Biochemist: The target is cytidine deaminase from Oceanispirochaeta sp. M1: MNMEELMEKARAAAEFSYSPYSKFRVGAALLCKNGEVITGTNIENRSFGLTVCAERNALGTALGKGITEFEALAVSCPDADYAVSPCGACRQVISEFTTDDFPISFQGDKGEVVNRTMSELFPDNALNELKD

The starting nanobody, numbered sequentially like the target, is: QVQLVESGGGLVQPGGSLRLSCAASGSVSSIAMMGWYRQAPGEQRESVASMGRRGSADYADSVKGRFTISRDNAKNTVALQMNSLKPEDTAVYYCHAIDIDDFILSDYWGQGTQVTVSS

Folding the sequences together gives this model.
Amino acid sequence: MNMEELMEKARAAAEFSYSPYSKFRVGAALLCKNGEVITGTNIENRSFGLTVCAERNALGTALGKGITEFEALAVSCPDADYAVSPCGACRQVISEFTTDDFPISFQGDKGEVVNRTMSELFPDNALNELKD
Amino acid sequence: QVQLVESGGGLVQPGGSLRLSCAASGSVSSIAMMGWYRQAPGEQRESVASMGRRGSADYADSVKGRFTISRDNAKNTVALQMNSLKPEDTAVYYCHAIDIDDFILSDYWGQGTQVTVSS
């Protein structure tokens, strides 16, 4: 499965977004090493600081199903006409379960698929020395 | 266990119209997206149009303003109205559906229907 295909699946996941206040849908597609694609959506709250990101919901769902090994992640924001990449908190959380070369895709400024590795998104991860 | 059956392909003159239909059947749970892809000889399969369960539509730039996608969630059907057809629209058109059940995503493909726009 290529990253353009995984982005299309993330786009489909956004159909289940809970975003009644901003109308800003976010979908995530997490490709697992067992071949399954686990989805997540943003869960918007009236207090916007309590909103939960799609990528963290996908990860939590996968972990709740006993899946701990992942191949790739895609994040889609169909309502944006600008680049949308994972936030800093999501980069930290995702880095807990991924290697430096883990592929992550998101939307660029012109709606193109932007491909990055975990280390490119989070290059100075101070907490890496806690990993074996 | 989802089957997709397309209909409506055929031969038309440039400037003509066709309407493709696709019905999903089998063990259908929650179809998030339905849409159409196409593949011309010697080319990679490309997205043409898709529609989410809430009715938002996405179109390839090459078909915007000419093609209209529609969807009936109750019948799990999708249709593509293709107007102002050009020879470059000649391809096999595939119905595509993305189902999400218990947060696990699966996708399904039809067998394809030929659209030929004669020059």

Structural biologist: Every structure and binding effect here is computed, a judgment drawn from modelled interfaces rather than a measurement.

Biochemist: The first candidate is D58S+D107E. Binder Asp58 in CDR2 and Asp107 in CDR3 form salt bridges with target Arg11 and Lys9, respectively. Is it predicted to strengthen or weaken binding?

Structural biologist: Neither, so the start remains our reference, the best design so far. Glu107 keeps its bridge, while Ser58 only grazes Arg11, suggesting that bridge is dispensable.

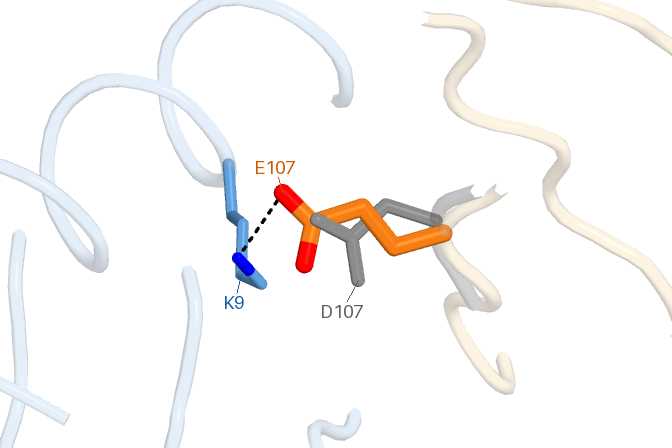
D107E beside target Lys9, with old side chains gray, new ones orange and target residues blue. The close-ups each come from a single predicted structure, whose polar contacts are dashed; a bond that most other predictions lack is treated as absent in the text.

Biochemist: CDR2's Arg54 hydrogen-bonds to the target's Ser17 backbone. With R54Y, should we expect improvement?

Structural biologist: No, expect no meaningful change. Tyr54 just brushes target Glu15, which gains a hydrogen bond from binder Ser56, perhaps compensating.

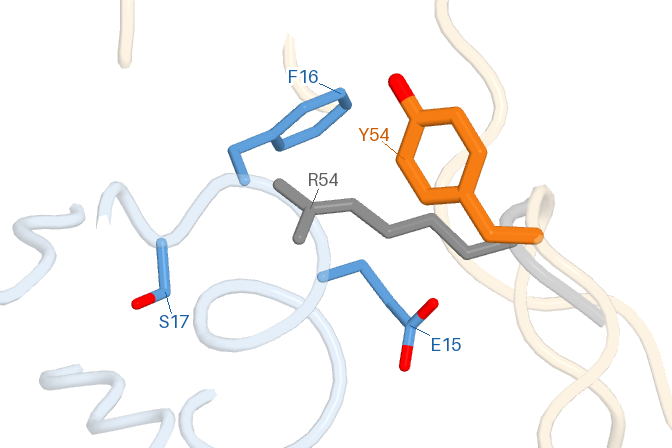
R54Y with target Glu15, Phe16 and Ser17.

Biochemist: In CDR3, Ile100 packs against target Ala13 and Phe16. Phe103 rests on target Thr61 and bonds through its backbone to Thr39. Briefly: I100F+F103V and binding?

Structural biologist: Predicted to impair it severely, leaving no reliable pose. Phe100 might crowd the target helix, or branched valine might suit 103 poorly.

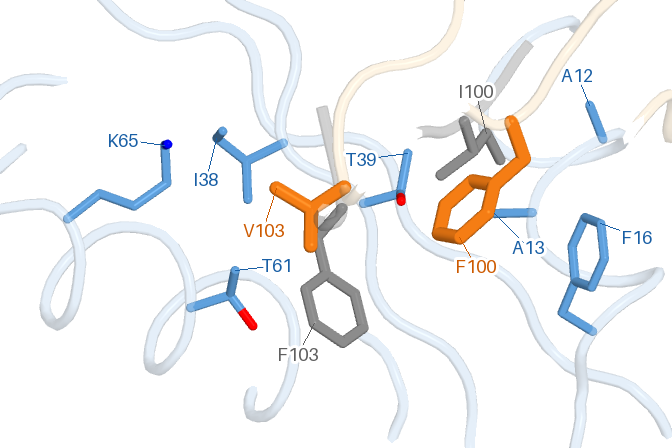
I100F+F103V near target Ala13, Phe16, Thr39 and Thr61.

Biochemist: Is F103H alone, at that Thr39 and Thr61 contact, predicted to strengthen or weaken binding?

Structural biologist: Neither. Histidine keeps the backbone bonds and the packing, so a more polar ring seems acceptable.

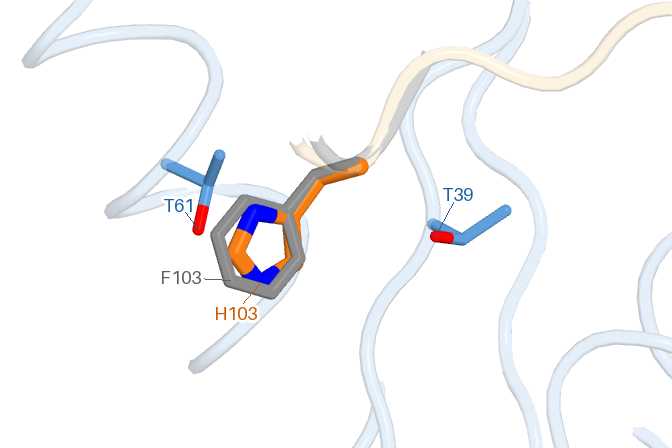
F103H with target Thr39 and Thr61.

Biochemist: R54Y+S56G changes the CDR2 residues that hydrogen-bond to target Ser17 and Arg11. Should we expect improvement?

Structural biologist: No, expect much the same. Tyr54 lies against target Glu15 and Phe16, its backbone bonding to Glu15, while Gly56 hardly reaches Arg11. Neither original bond looks essential.

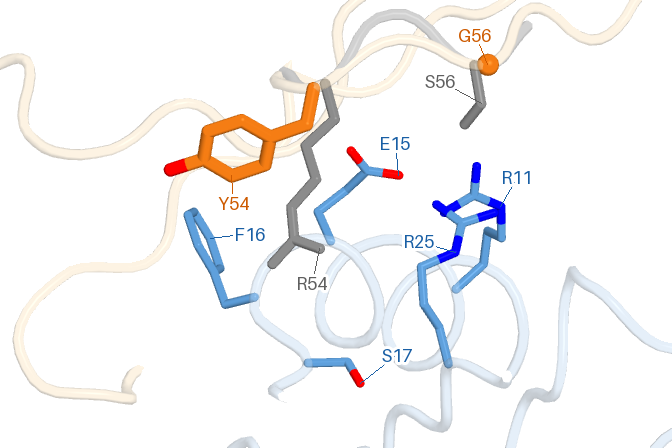
R54Y+S56G near target Arg11, Glu15, Phe16 and Ser17.

Biochemist: In CDR3, Ile104 touches target Glu36. Leu105 contacts target Lys9, Val37 and Thr39, pairing backbones with Val37. What about I104M+L105E?

Structural biologist: Predicted to impair binding. Glu105 retains those contacts and Met104 adds target Ile38, so lost contacts aren't the explanation. Partly burying a carboxylate may be costly.

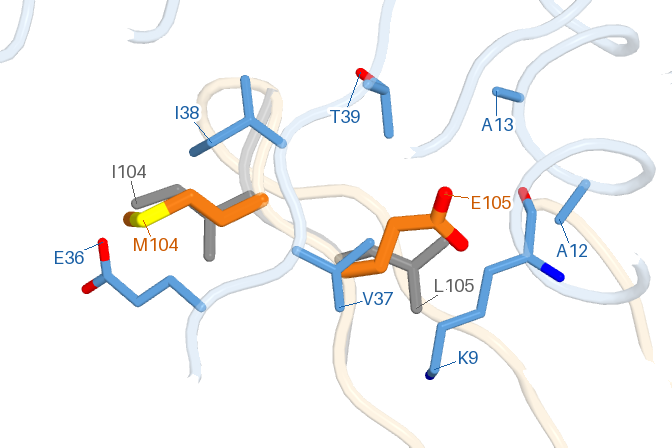
I104M+L105E near target Lys9, Glu36, Val37, Ile38 and Thr39.

Biochemist: S56N+L105A replaces the serine bonded to target Arg11 and that same leucine. Stronger or weaker?

Structural biologist: Predicted stronger, making this the reference. Asn56 skims target Arg25. Ala105 loses Thr39 but keeps Lys9 and Val37, while binder Ile98 and Ile100 gain target Glu8 and Ala12, respectively. A smaller residue may let CDR3 settle against the helix, though neither swap is isolated.

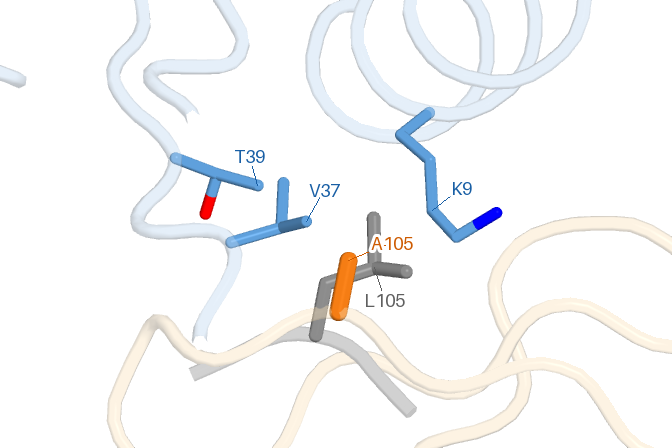
L105A with target Lys9, Val37 and Thr39.

Biochemist: Binder Asp58 still bridges to target Arg11. Should we expect D58Y to help?

Structural biologist: No, expect little change. Tyr58 packs against target Arg11 and Pro78, while binder Met33 loses target Glu15. Ring packing may roughly offset the losses.

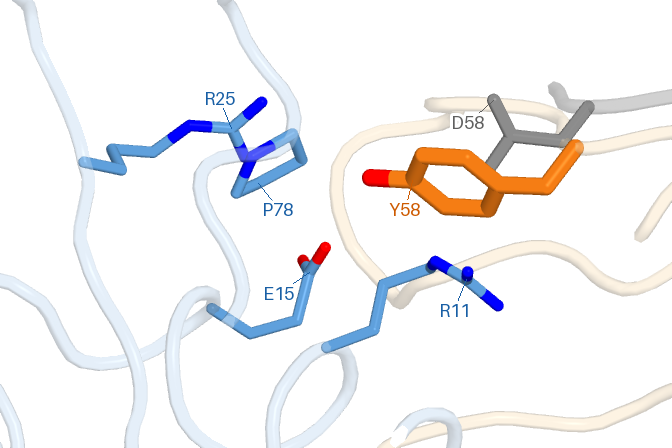
D58Y near target Arg11 and Pro78.

Biochemist: D58P+A105L alters that bridging aspartate and the alanine against target Lys9 and Val37. Its effect on binding?

Structural biologist: Predicted to impair it. Pro58 touches Arg11 without a charge, and Leu105 regains target Thr39. Renewed bulk may hurt, or proline may strain the backbone.

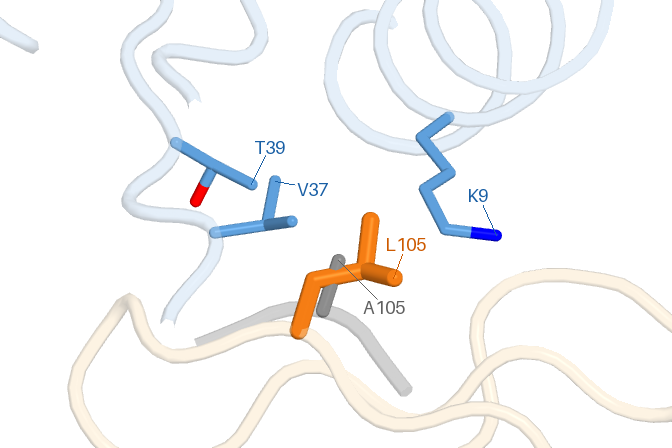
A105L with target Lys9, Val37 and Thr39.

Biochemist: CDR3's Asp102 holds target Lys65 by a salt bridge and a backbone bond, and Phe103 meets Thr39 and Thr61. Is D102E+F103I predicted stronger or weaker?

Structural biologist: Much weaker, with no dependable pose. Both collapses put a beta-branched residue at 103, which makes it a suspect, although each includes another swap.

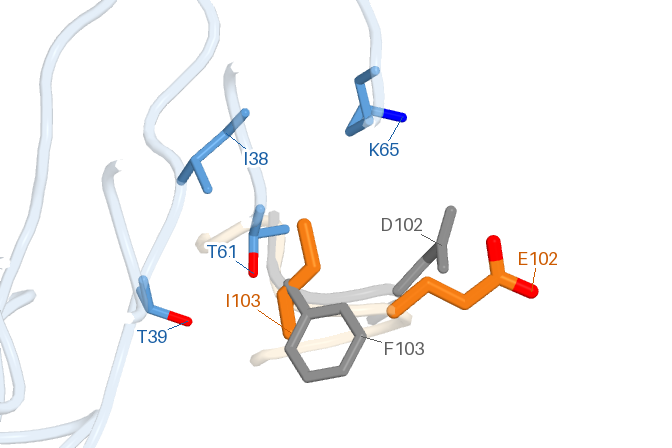
D102E+F103I near target Thr39, Thr61 and Lys65.

Biochemist: M33L+F103H changes that ring and CDR1's methionine, which lies on target Arg11, Ala12 and Glu15. Should we expect improvement?

Structural biologist: No, expect about the same. Leu33 trades Glu15 for target Glu8, binder Ser50 bonds to Arg11, and His103 preserves the ring's contacts. Either hydrophobic residue seems to serve at 33.

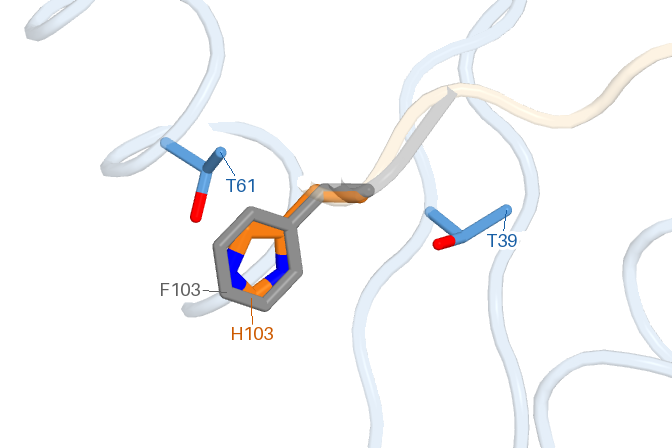
F103H beside target Thr39 and Thr61.

Biochemist: Briefly: F103Y+A105V, where the binder meets target Thr39 and Thr61, and Lys9 and Val37?

Structural biologist: Predicted to impair binding. Both keep their contacts, leaving the cause unclear, though extra bulk at either position is plausible.

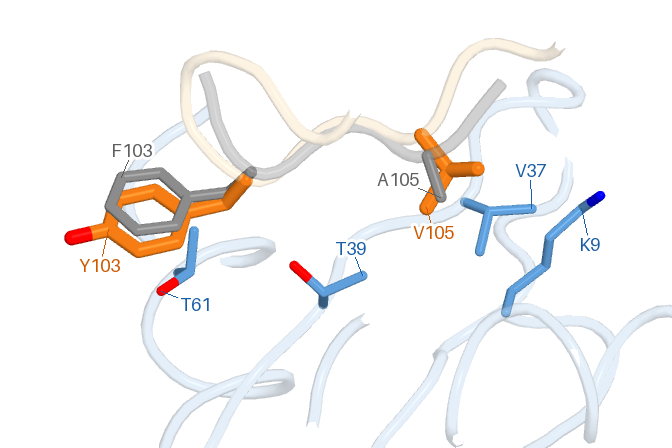
F103Y+A105V with target Lys9, Val37, Thr39 and Thr61.

Biochemist: Binder Arg54 now sits near the like-charged target Arg25, and Asp102 grips Lys65. Is R54N+D102L predicted to strengthen or weaken binding?

Structural biologist: Neither. Asn54's backbone bonds to target Glu15, and Leu102 scarcely meets Lys65. Relieved repulsion might balance the lost bridge, or both may matter little.

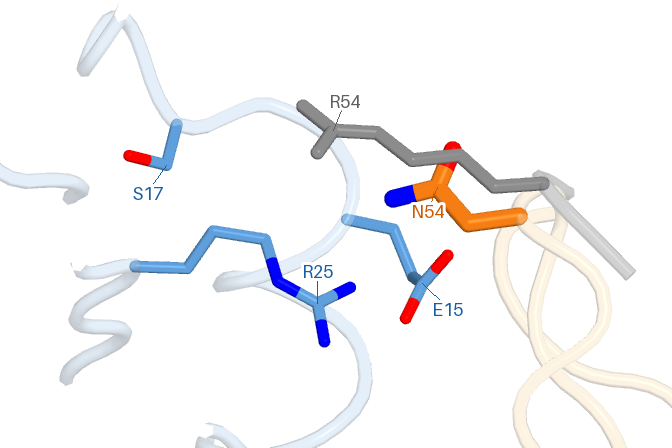
R54N near target Glu15, Ser17 and Arg25.

Biochemist: CDR1's Ala32 packs against target Ala12 and Phe16, and Phe103 still meets Thr39 and Thr61. Should we expect A32G+F103H to help?

Structural biologist: Yes, improvement is expected, and it becomes the reference. Gly32 makes only glancing contacts and His103 keeps the ring's. Binder Arg53 now packs on target Glu15, and Asn56 bonds to target Arg25. Histidine looked neutral earlier, so glycine may be making room, but it isn't tested alone.

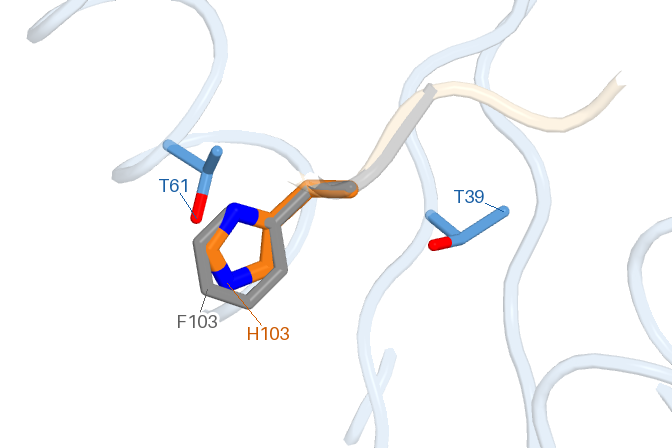
F103H against target Thr39 and Thr61.

Biochemist: CDR2's Gly52 lightly touches target Arg11 and Glu15. G52N and binding?

Structural biologist: Predicted to impair it greatly. Asn52 bonds to Glu15, but binder Met33 loses target Ala12 and Asn56 loses its Arg25 bond. The added side chain probably displaces its neighbours.

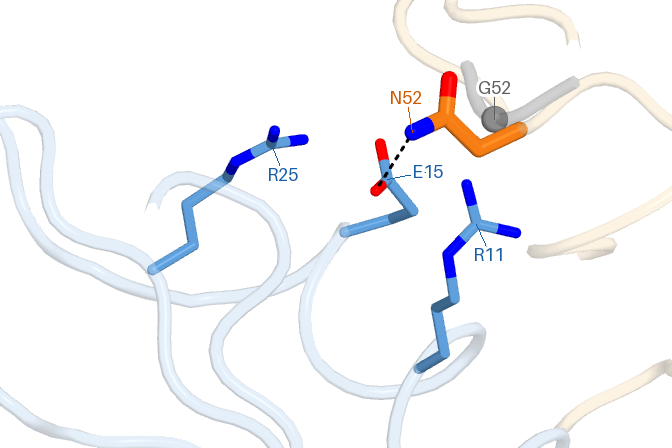
G52N near target Arg11, Glu15 and Arg25.

Biochemist: In this reference, binder Asp58 only grazes target Arg11. Is D58Y predicted stronger or weaker here?

Structural biologist: Stronger, so it is carried forward. Tyr58 packs against Arg11, and binder Asn56 gains a bond to the target's Pro78 backbone. Unlike before, there is no salt bridge to surrender, which may explain the difference.

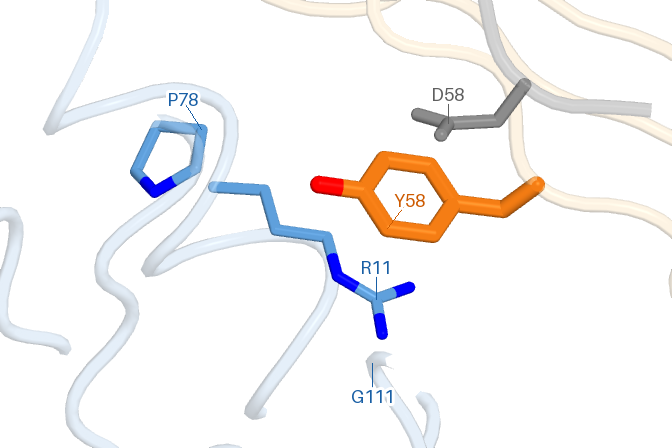
D58Y with target Arg11 and Pro78.

Biochemist: Binder Arg53 packs on target Glu15 and Phe16, its backbone bonding to Glu15, while Ala105 meets Lys9 and Val37. Should we expect R53N+A105V to help?

Structural biologist: No, expect a decline. Asn53 keeps Glu15 but loses Phe16, and Val105 adds bulk without new partners. Either could be responsible.

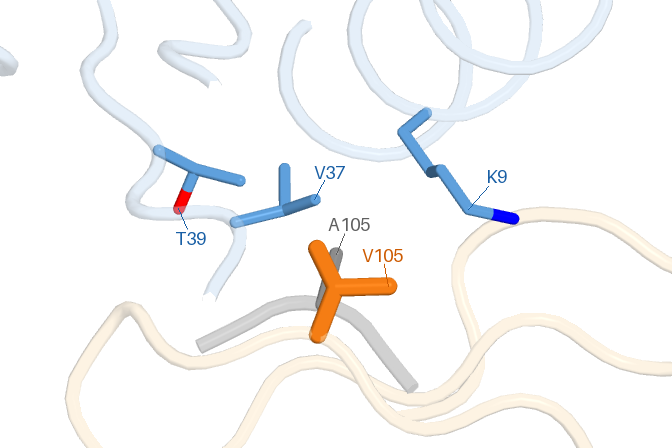
A105V with target Lys9, Val37 and Thr39.

Biochemist: Which design is best overall?

Structural biologist: The one carrying A32G+S56N+D58Y+F103H+L105A, predicted to bind far better than the start, with a confidently modelled interface: QVQLVESGGGLVQPGGSLRLSCAASGSVSSIGMMGWYRQAPGEQRESVASMGRRGNAYYADSVKGRFTISRDNAKNTVALQMNSLKPEDTAVYYCHAIDIDDHIASDYWGQGTQVTVSS

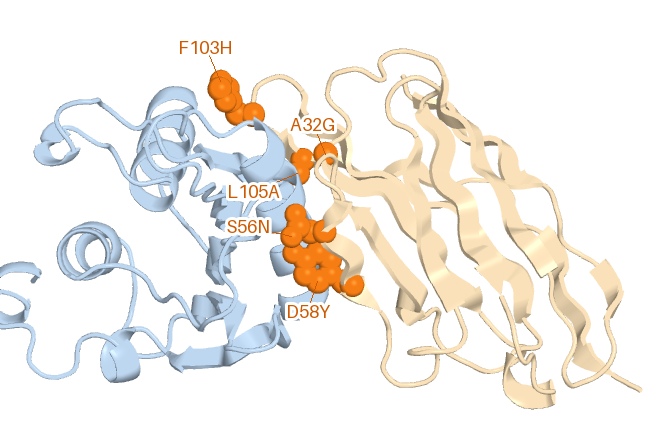
The final complex, target pale blue and binder pale orange, with side chains changed from the start as orange spheres.

Biochemist: What does this target want from a binder?

Structural biologist: The predictions favor hydrophobic side chains at binder positions 33, 98 and 100, covering the target helix from Glu8 to Phe16. CDR3's backbone pairs with target Val37 and Thr39, with phenylalanine or histidine at 103 and alanine at 105. Acidic residues at 102 and 107 meet target Lys65 and Lys9, though the Lys65 bridge may be dispensable.

Elsewhere they favor glycine at 52 and probably 32, Arg53 against target Glu15 and Phe16, Asn56 bonding to target Arg25 and Pro78, and Tyr58 on target Arg11. Position 54 is tolerant.

They disfavor asparagine at 52 despite its added hydrogen bond and, on evidence from paired swaps only, beta-branching at 103 and enlarging Ala105.